Designing a nanobody against Crenobacter acyloxyacyl hydrolase

An arginine on a loop of Crenobacter acyloxyacyl hydrolase, the target here, offers a positive charge next to a strand bearing tryptophan, threonine and leucine. The starting nanobody meets that arginine with aspartates from its CDR2 loop and rests CDR1 and CDR3 against the strand. All structures and effects on binding here are computed predictions, not measurements.

The target, possibly one domain of the protein: MGRIVTGVAVCVLAQAAWAVDAVGLSVGQVSRPHWQGELDDLRVALGWTLPWRWLDDDTGALVTRAELEAGRHDTETGRVWSVSALPVLHYRFKTVRAGWGPFVEAGLGLAWLSETVWAPGYDLSSRWQFASRLGVGYAFGAHELSAEARHFSNGGLKHPNPGADMFALRYRWLL

The starting binder: DVQLQASGGGSVQAGGSLRLSCVASQNLSIFPRVGWYRQVPGSQRERVALIHDDVEIYAGSVEGRFTISRDNAKNSIYLQMNNLKPEDSAVYYCRAANFLEYWGQGTQVTVSS

The predicted pose of the binder on its target:
Amino acid sequence: MGRIVTGVAVCVLAQAAWAVDAVGLSVGQVSRPHWQGELDDLRVALGWTLPWRWLDDDTGALVTRAELEAGRHDTETGRVWSVSALPVLHYRFKTVRAGWGPFVEAGLGLAWLSETVWAPGYDLSSRWQFASRLGVGYAFGAHELSAEARHFSNGGLKHPNPGADMFALRYRWLL
Amino acid sequence: DVQLQASGGGSVQAGGSLRLSCVASQNLSIFPRVGWYRQVPGSQRERVALIHDDVEIYAGSVEGRFTISRDNAKNSIYLQMNNLKPEDSAVYYCRAANFLEYWGQGTQVTVSS
């Protein structure tokens, strides 16, 4: 069972790496559960632009993306690693210069955590979490800068479910 | 499986123009990224032009001279090459990508002095 799942994941990741069309770096803070750490939420992402587009008119376009993301979260009880896979809806406002303009985005997917206890008495209860993201930013050519809020939740499937919140700044480079 | 067929290469004198075409065997709209690359024997393949998420990105050496376009109704990708220079001589390959990538077979462009 585990060998088959591992083999499938490696094949998907290897193939995705060859067709990767964006890379991202996020730096920020774990805001809940909060402690005195600085830059304690660091993430790197590989991205793909999917073919589905909606609301494509003079105002903007809704673009679909997929992301695979690895994160390091420094918490009161230690360092936690995460791997996330998120489909993302990305709405870009069109401007006179193609590929330039403000955008908003939202994503919802899954994450795996190396540890579930993030502070004394603060247990996310499950290594598997739903991962969500909201972001606002500006695209300028092949580059994007954004501010984002991220959330982990086990969806109430295990108790307790206090969740985790992060705020970050993100840079994304279209390859 | 997707097949890309590149054409339009040839020999031209410096200052001339060529238009490369690349026809996909399937609906081109499923590929958010399309581009043209070139390779001189003994060198690595380099990106010439790319359309990604409505952004056109060009190599510095061709900016202002080359124009990439796509026509999803014709399943085609184009590269208009103007003011060609001898250093533009290479085999040109088209590429279309989503989670996977697909390459054309290449078309030779030769620019003489």

Numbering is sequential along each chain, with no antibody scheme. Each trial alters the best design so far and is compared with it.

Weaker or stronger: the binder with N98T and F99I? Stronger, by prediction, so both changes stay. In CDR3, Asn98 only grazes the target, whereas Thr98 hydrogen-bonds to the backbone of target Thr49. Ile99 keeps the phenylalanine's contact with target Leu50 but gives up Trp48, and framework Arg47 loses its bond to target Leu175. The new backbone bond may outweigh these losses, though neither change is tested alone.

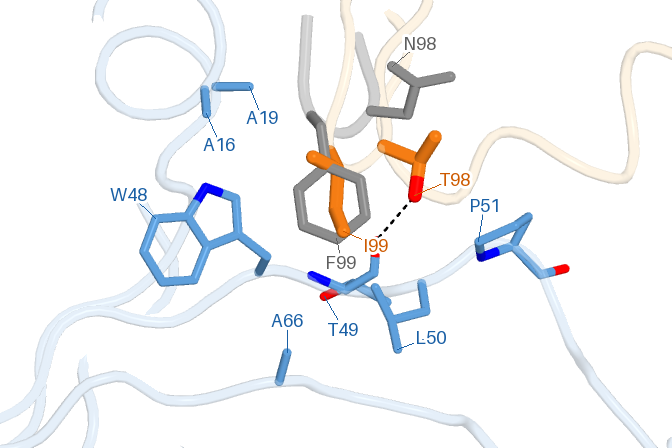
N98T and F99I near target Trp48, Thr49 and Leu50, with old side chains gray, new ones orange and target residues blue. In every panel, a dashed line is a polar contact in that particular model; some don't hold up in repeat predictions, and the text doesn't count them.

Real talk, are D53N and E101K bad news for binding? Yes, predicted binding suffers, and the pair is dropped. Binder Asp53 forms a salt bridge with target Arg53, while the neutral asparagine only brushes it. In CDR3, Glu101 skims target Trp18, and the lysine finds no lasting partner. Either the lost bridge or the reversed charge could be responsible.

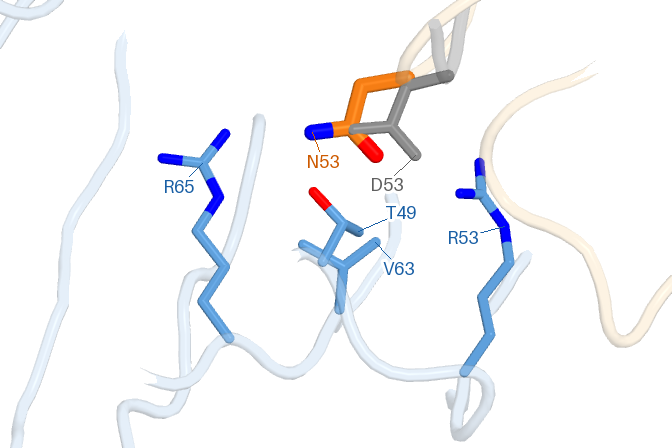
D53N beside target Thr49, Arg53, Val63 and Arg65.

Can R33V be regarded as beneficial for engaging the target? Yes, it is predicted to help, and it is kept. In CDR1, Arg33 lies against target Asp21 and bonds to the backbone of Leu175. Valine keeps only the Asp21 contact, but binder His52 now hydrogen-bonds to that aspartate's side chain and backbone. The smaller residue may give its neighbour room to settle.

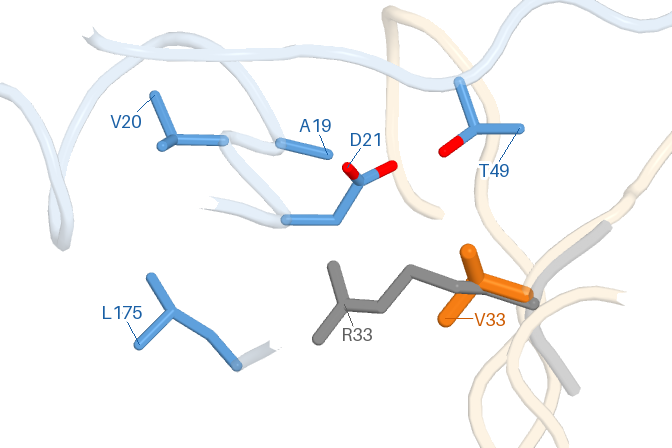
R33V near target Ala19, Asp21 and Leu175.

Do I57L and R95L make this a weaker binder? Yes, far weaker in the model, so neither stays. Ile57 in CDR2 rests on target Ala142 and Leu174, while leucine, branching farther from the backbone, reaches only Leu174. In CDR3, Arg95 grazes target Ala19, and its replacement holds no steady contact. These small losses do not readily explain so large a drop.

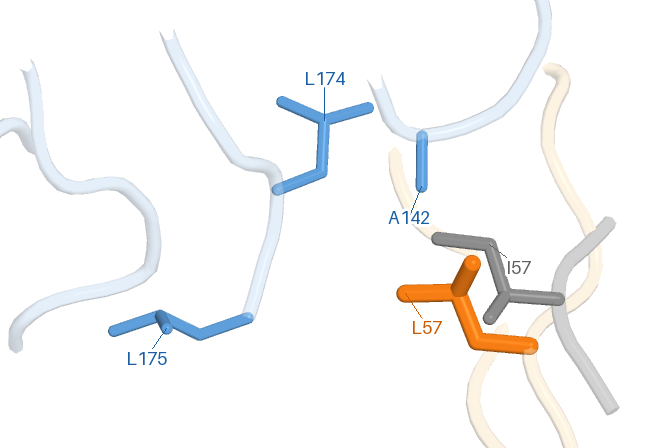
I57L beside target Ala142, Leu174 and Leu175.

Would H52N and E101A tighten or loosen the grip? Tighten it, the prediction says, and both carry forward. Binder Asn52 trades the histidine's contacts with target Asp21 and Leu174 for a hydrogen bond and close fit with Thr49. Ala101 makes a backbone-to-backbone bond with target Ala17, where glutamate only brushed Ala19. Binder Pro32 also gains target Leu50 and Pro51, and Val55 gains Leu174, suggesting that the smaller residues allow a snugger fit.

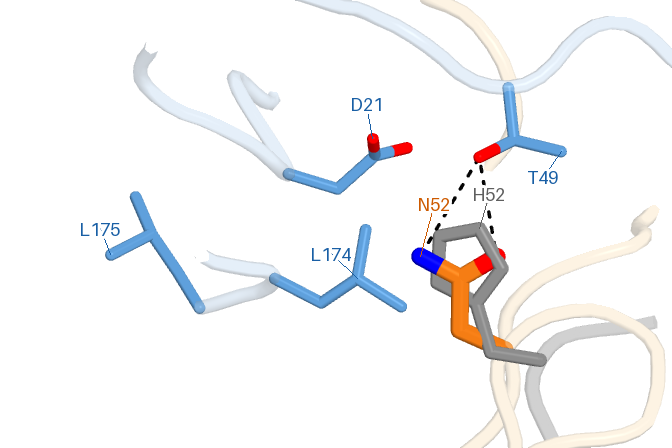
H52N among target Asp21, Thr49 and Leu174.

Is the binder weaker or stronger with P32V and D53R? Much weaker, as computed, and both are discarded. The model cannot place this binder with confidence, so new contacts are unknown. The changes remove a proline nestled against target Thr49, Leu50 and Pro51, and put a positive charge where aspartate paired with target Arg53. Either could be disruptive.

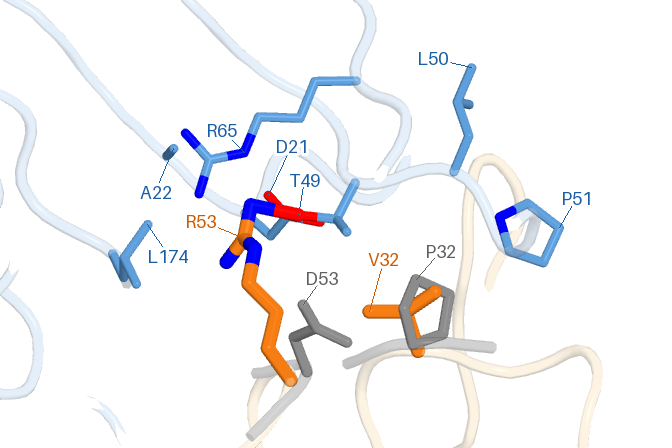
P32V and D53R with target Thr49, Leu50, Pro51 and Arg65.

Honestly, is P32D bad news for binding? Yes, predicted binding falls sharply, and proline stays. Again no reliable pose emerges, this time from a single change. Aspartate brings charge to a largely nonpolar patch, but since the valine variant also fares badly, the proline's rigid ring may itself matter in shaping CDR1.

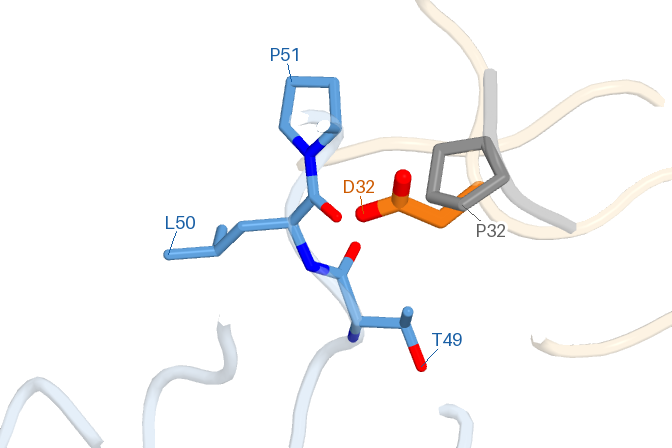
P32D laid onto the earlier design's pose, beside target Thr49, Leu50 and Pro51.

Can I30L and D53N be considered beneficial? Yes, the model favors them, and both are adopted. Position 30 in CDR1 only skims target Pro51 with either residue. Binder Asn53 replaces the salt bridge to target Arg53 with a hydrogen bond and keeps the Val63 contact, although Leu100 and Ala101 let go of target Ala17. D53N was earlier part of a losing pair, so its effect may depend on its surroundings, or E101K may have caused that loss.

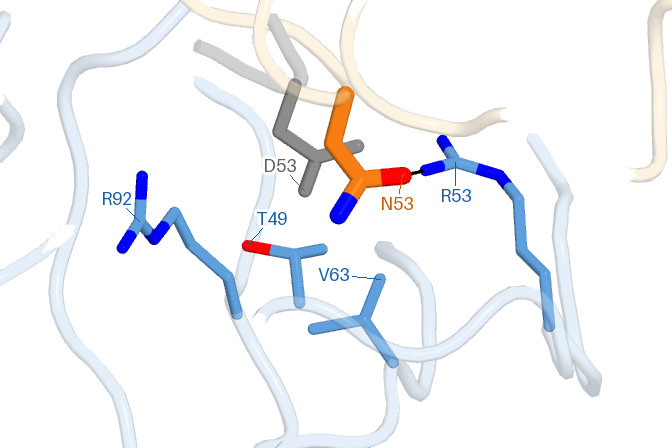
D53N near target Arg53 and Val63.

Do T98R and I99V weaken the binder? Yes, in the prediction, so they are set aside. The long Arg98 lacks the threonine's bond to the backbone of target Thr49. Val99 keeps a backbone bond with target Ala19 and contact with Trp48, both of which Ile99 has by now, but falls short of Leu50. Both changes plausibly loosen CDR3 from the strand.

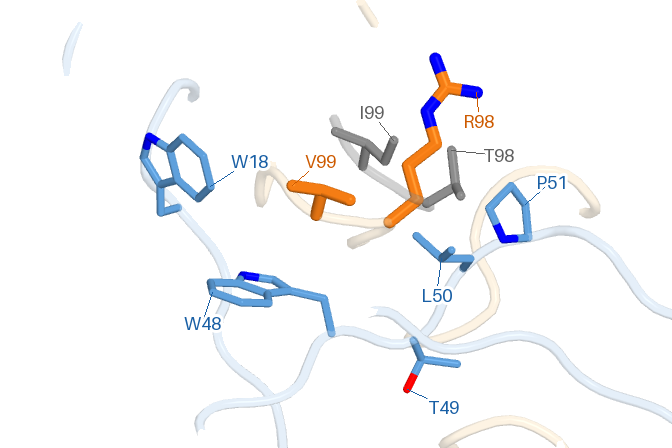
T98R and I99V along target Trp48, Thr49, Leu50 and Pro51.

Would D54L and I99L tighten or loosen the hold? Loosen it greatly, by prediction, and neither is kept. Leu54 touches target Val63 and Arg92 but cannot form the aspartate's salt bridge to Arg53. Binder Asn52 loses target Thr49 and Leu174, and binder Asn53 now bonds to the arginine through its backbone instead. Leu99 still covers target Trp48 and Leu50 but lacks the Ala19 bond. Most of the disturbance lies in CDR2.

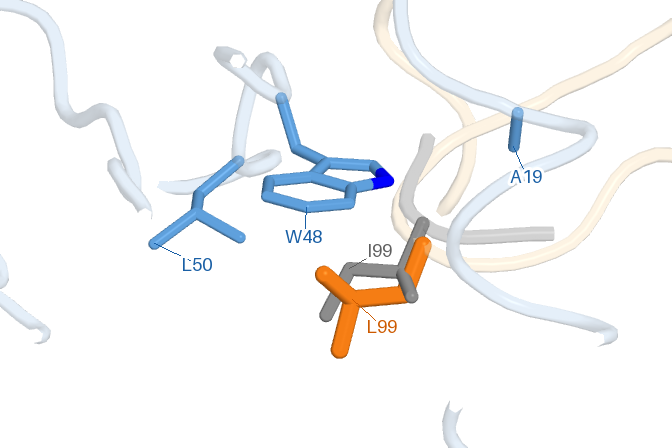
I99L beside target Ala19, Trp48 and Leu50.

Weaker or stronger: the binder with L30Y? Neither, as modelled, so leucine remains. Tyrosine grazes target Pro51 just as leucine does, and its ring and hydroxyl appear to find nothing more to hold.

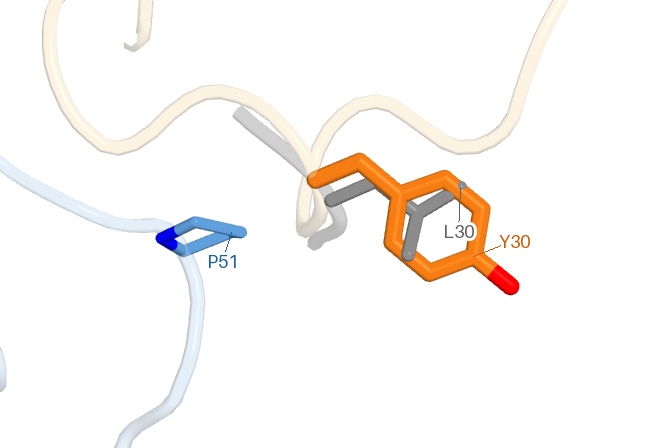
L30Y beside target Pro51.

Frankly, are N53M and L100A bad news? Yes, computed binding drops, and both are left behind. Binder Met53 spreads over target Thr49, Val63, Arg65 and His90 but forfeits the hydrogen bond to Arg53. Binder Asn52 gains target Asp21 and loses Leu174, while Ala100 no longer brushes target Trp18. Wider nonpolar contact may be a poor substitute for a polar partner to the arginine.

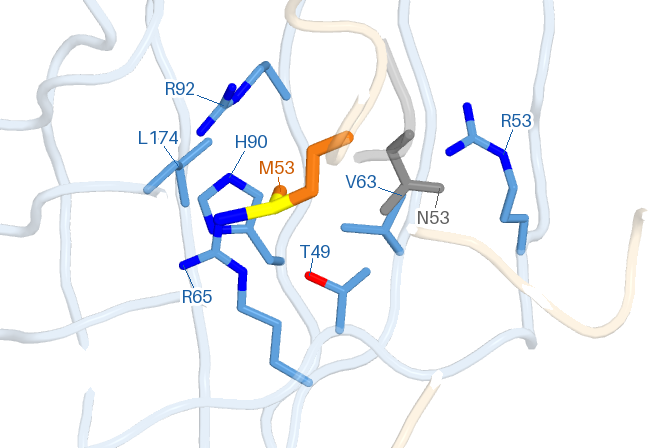
N53M among target Thr49, Arg53, Val63, Arg65 and His90.

Can L30H and L50F be regarded as helpful? No, they are predicted to be inconsequential and are not adopted. Histidine, like leucine, only skims target Pro51. The binder's Phe50 in CDR2 presses on target Leu175, which the leucine hardly reached, yet the added contact brings no evident gain.

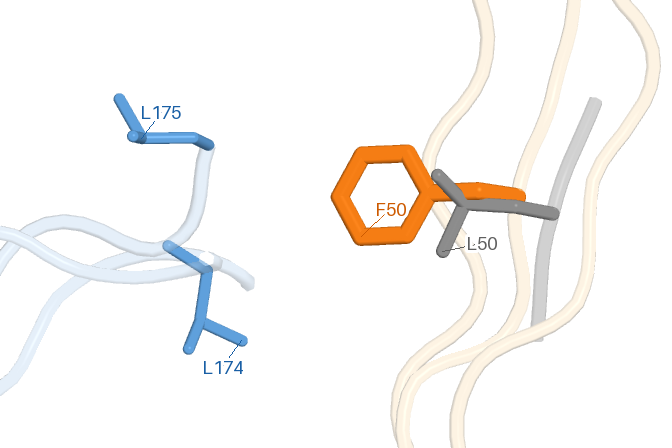
L50F near target Leu174 and Leu175.

Do S29L and V55I make this a weaker binder? No, predicted binding is about unchanged, and the best design so far stands. Position 29 in CDR1 grazes target Pro51 either way. Binder Ile55 keeps the valine's contacts with target Gly141 and Leu174 and adds Gly99, so this spot seems to accept extra bulk without rewarding it.

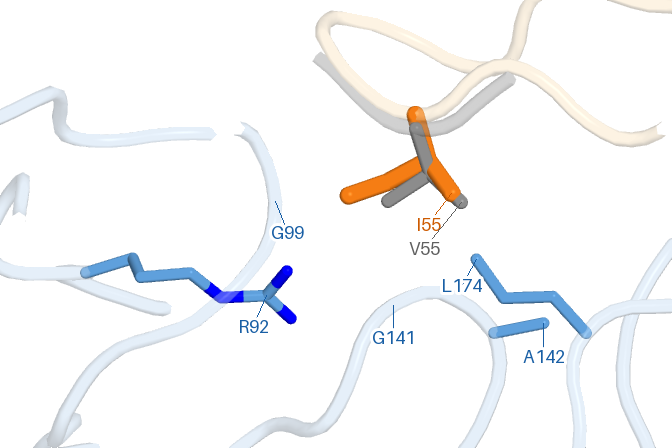
V55I against target Gly99, Gly141 and Leu174.

Would I99L tighten or loosen the grip? Likely neither, according to the model, so isoleucine stays. Leucine preserves the backbone bond to target Ala19 and the contacts with Trp48 and Leu50. Its harmlessness alone points to D54L as the main cause of their large joint loss.

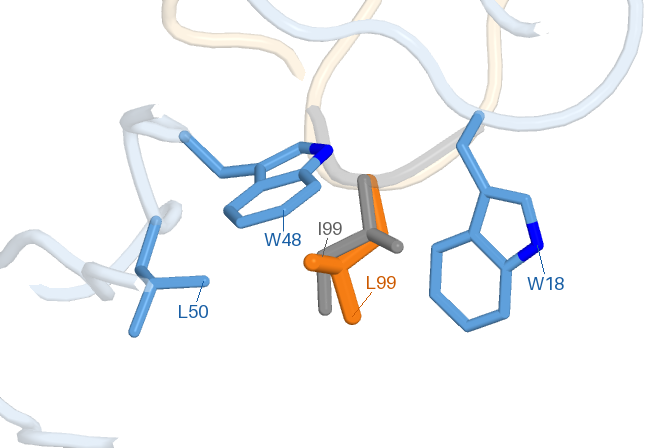
I99L near target Trp18, Trp48 and Leu50.

Is the binder weaker or stronger with N52T and R95Y? Weaker, by prediction, and both are dropped. Binder Thr52 touches target Thr49 and Leu174 but lacks the asparagine's hydrogen bond to Thr49. Arg95 by now bonds to Gln15 in a target helix, whereas tyrosine merely brushes Ala19. Binder Arg47 and Ala101 gain contacts with target Leu175 and Ala17, apparently too little to replace the lost bonds.

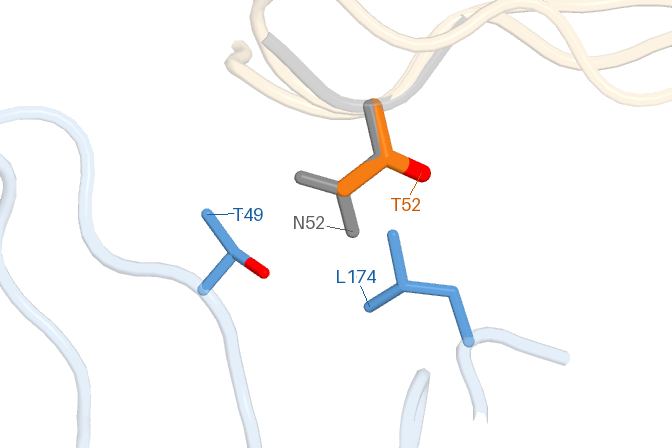
N52T beside target Thr49 and Leu174, with the old binder laid onto the new pose.

The best design overall carries I30L, R33V, H52N, D53N, N98T, F99I and E101A. It is predicted to bind far better than the start, with a confidently modelled interface.

Its sequence: DVQLQASGGGSVQAGGSLRLSCVASQNLSLFPVVGWYRQVPGSQRERVALINNDVEIYAGSVEGRFTISRDNAKNSIYLQMNNLKPEDSAVYYCRAATILAYWGQGTQVTVSS

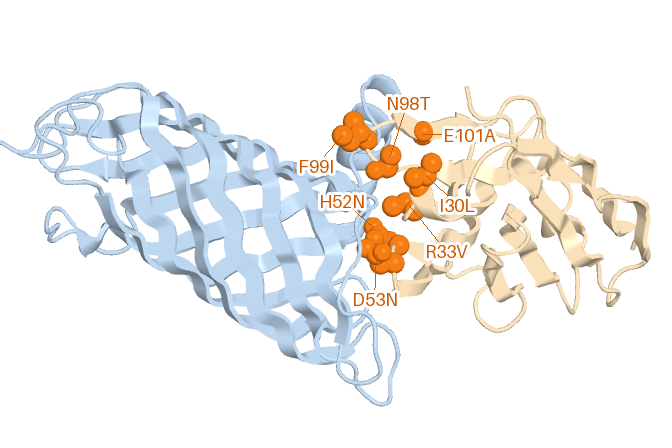
The whole final complex, with the target pale blue, the binder pale orange and side chains that differ from the start as orange spheres.

What does this target want from a binder? Around target Thr49, the predictions favor compact residues: Pro32 and Val33 for close packing, and Asn52 and Thr98 for hydrogen bonds. At target Arg53, they favor an acidic Asp54 with a polar Asn53 beside it. Isoleucine or leucine at binder position 99 covers target Trp48 and Leu50, while nonpolar Val55 and Ile57 meet target Gly141, Leu174 and Ala142. Binder Arg95 supplies a bond to target Gln15.

The predictions argue against replacing binder Pro32, putting nonpolar side chains at 53 or 54, or disturbing Ile57 and Arg95 together, though most of this evidence comes from paired changes. Extra bulk at binder positions 29, 30, 50 and 55 brings no predicted gain.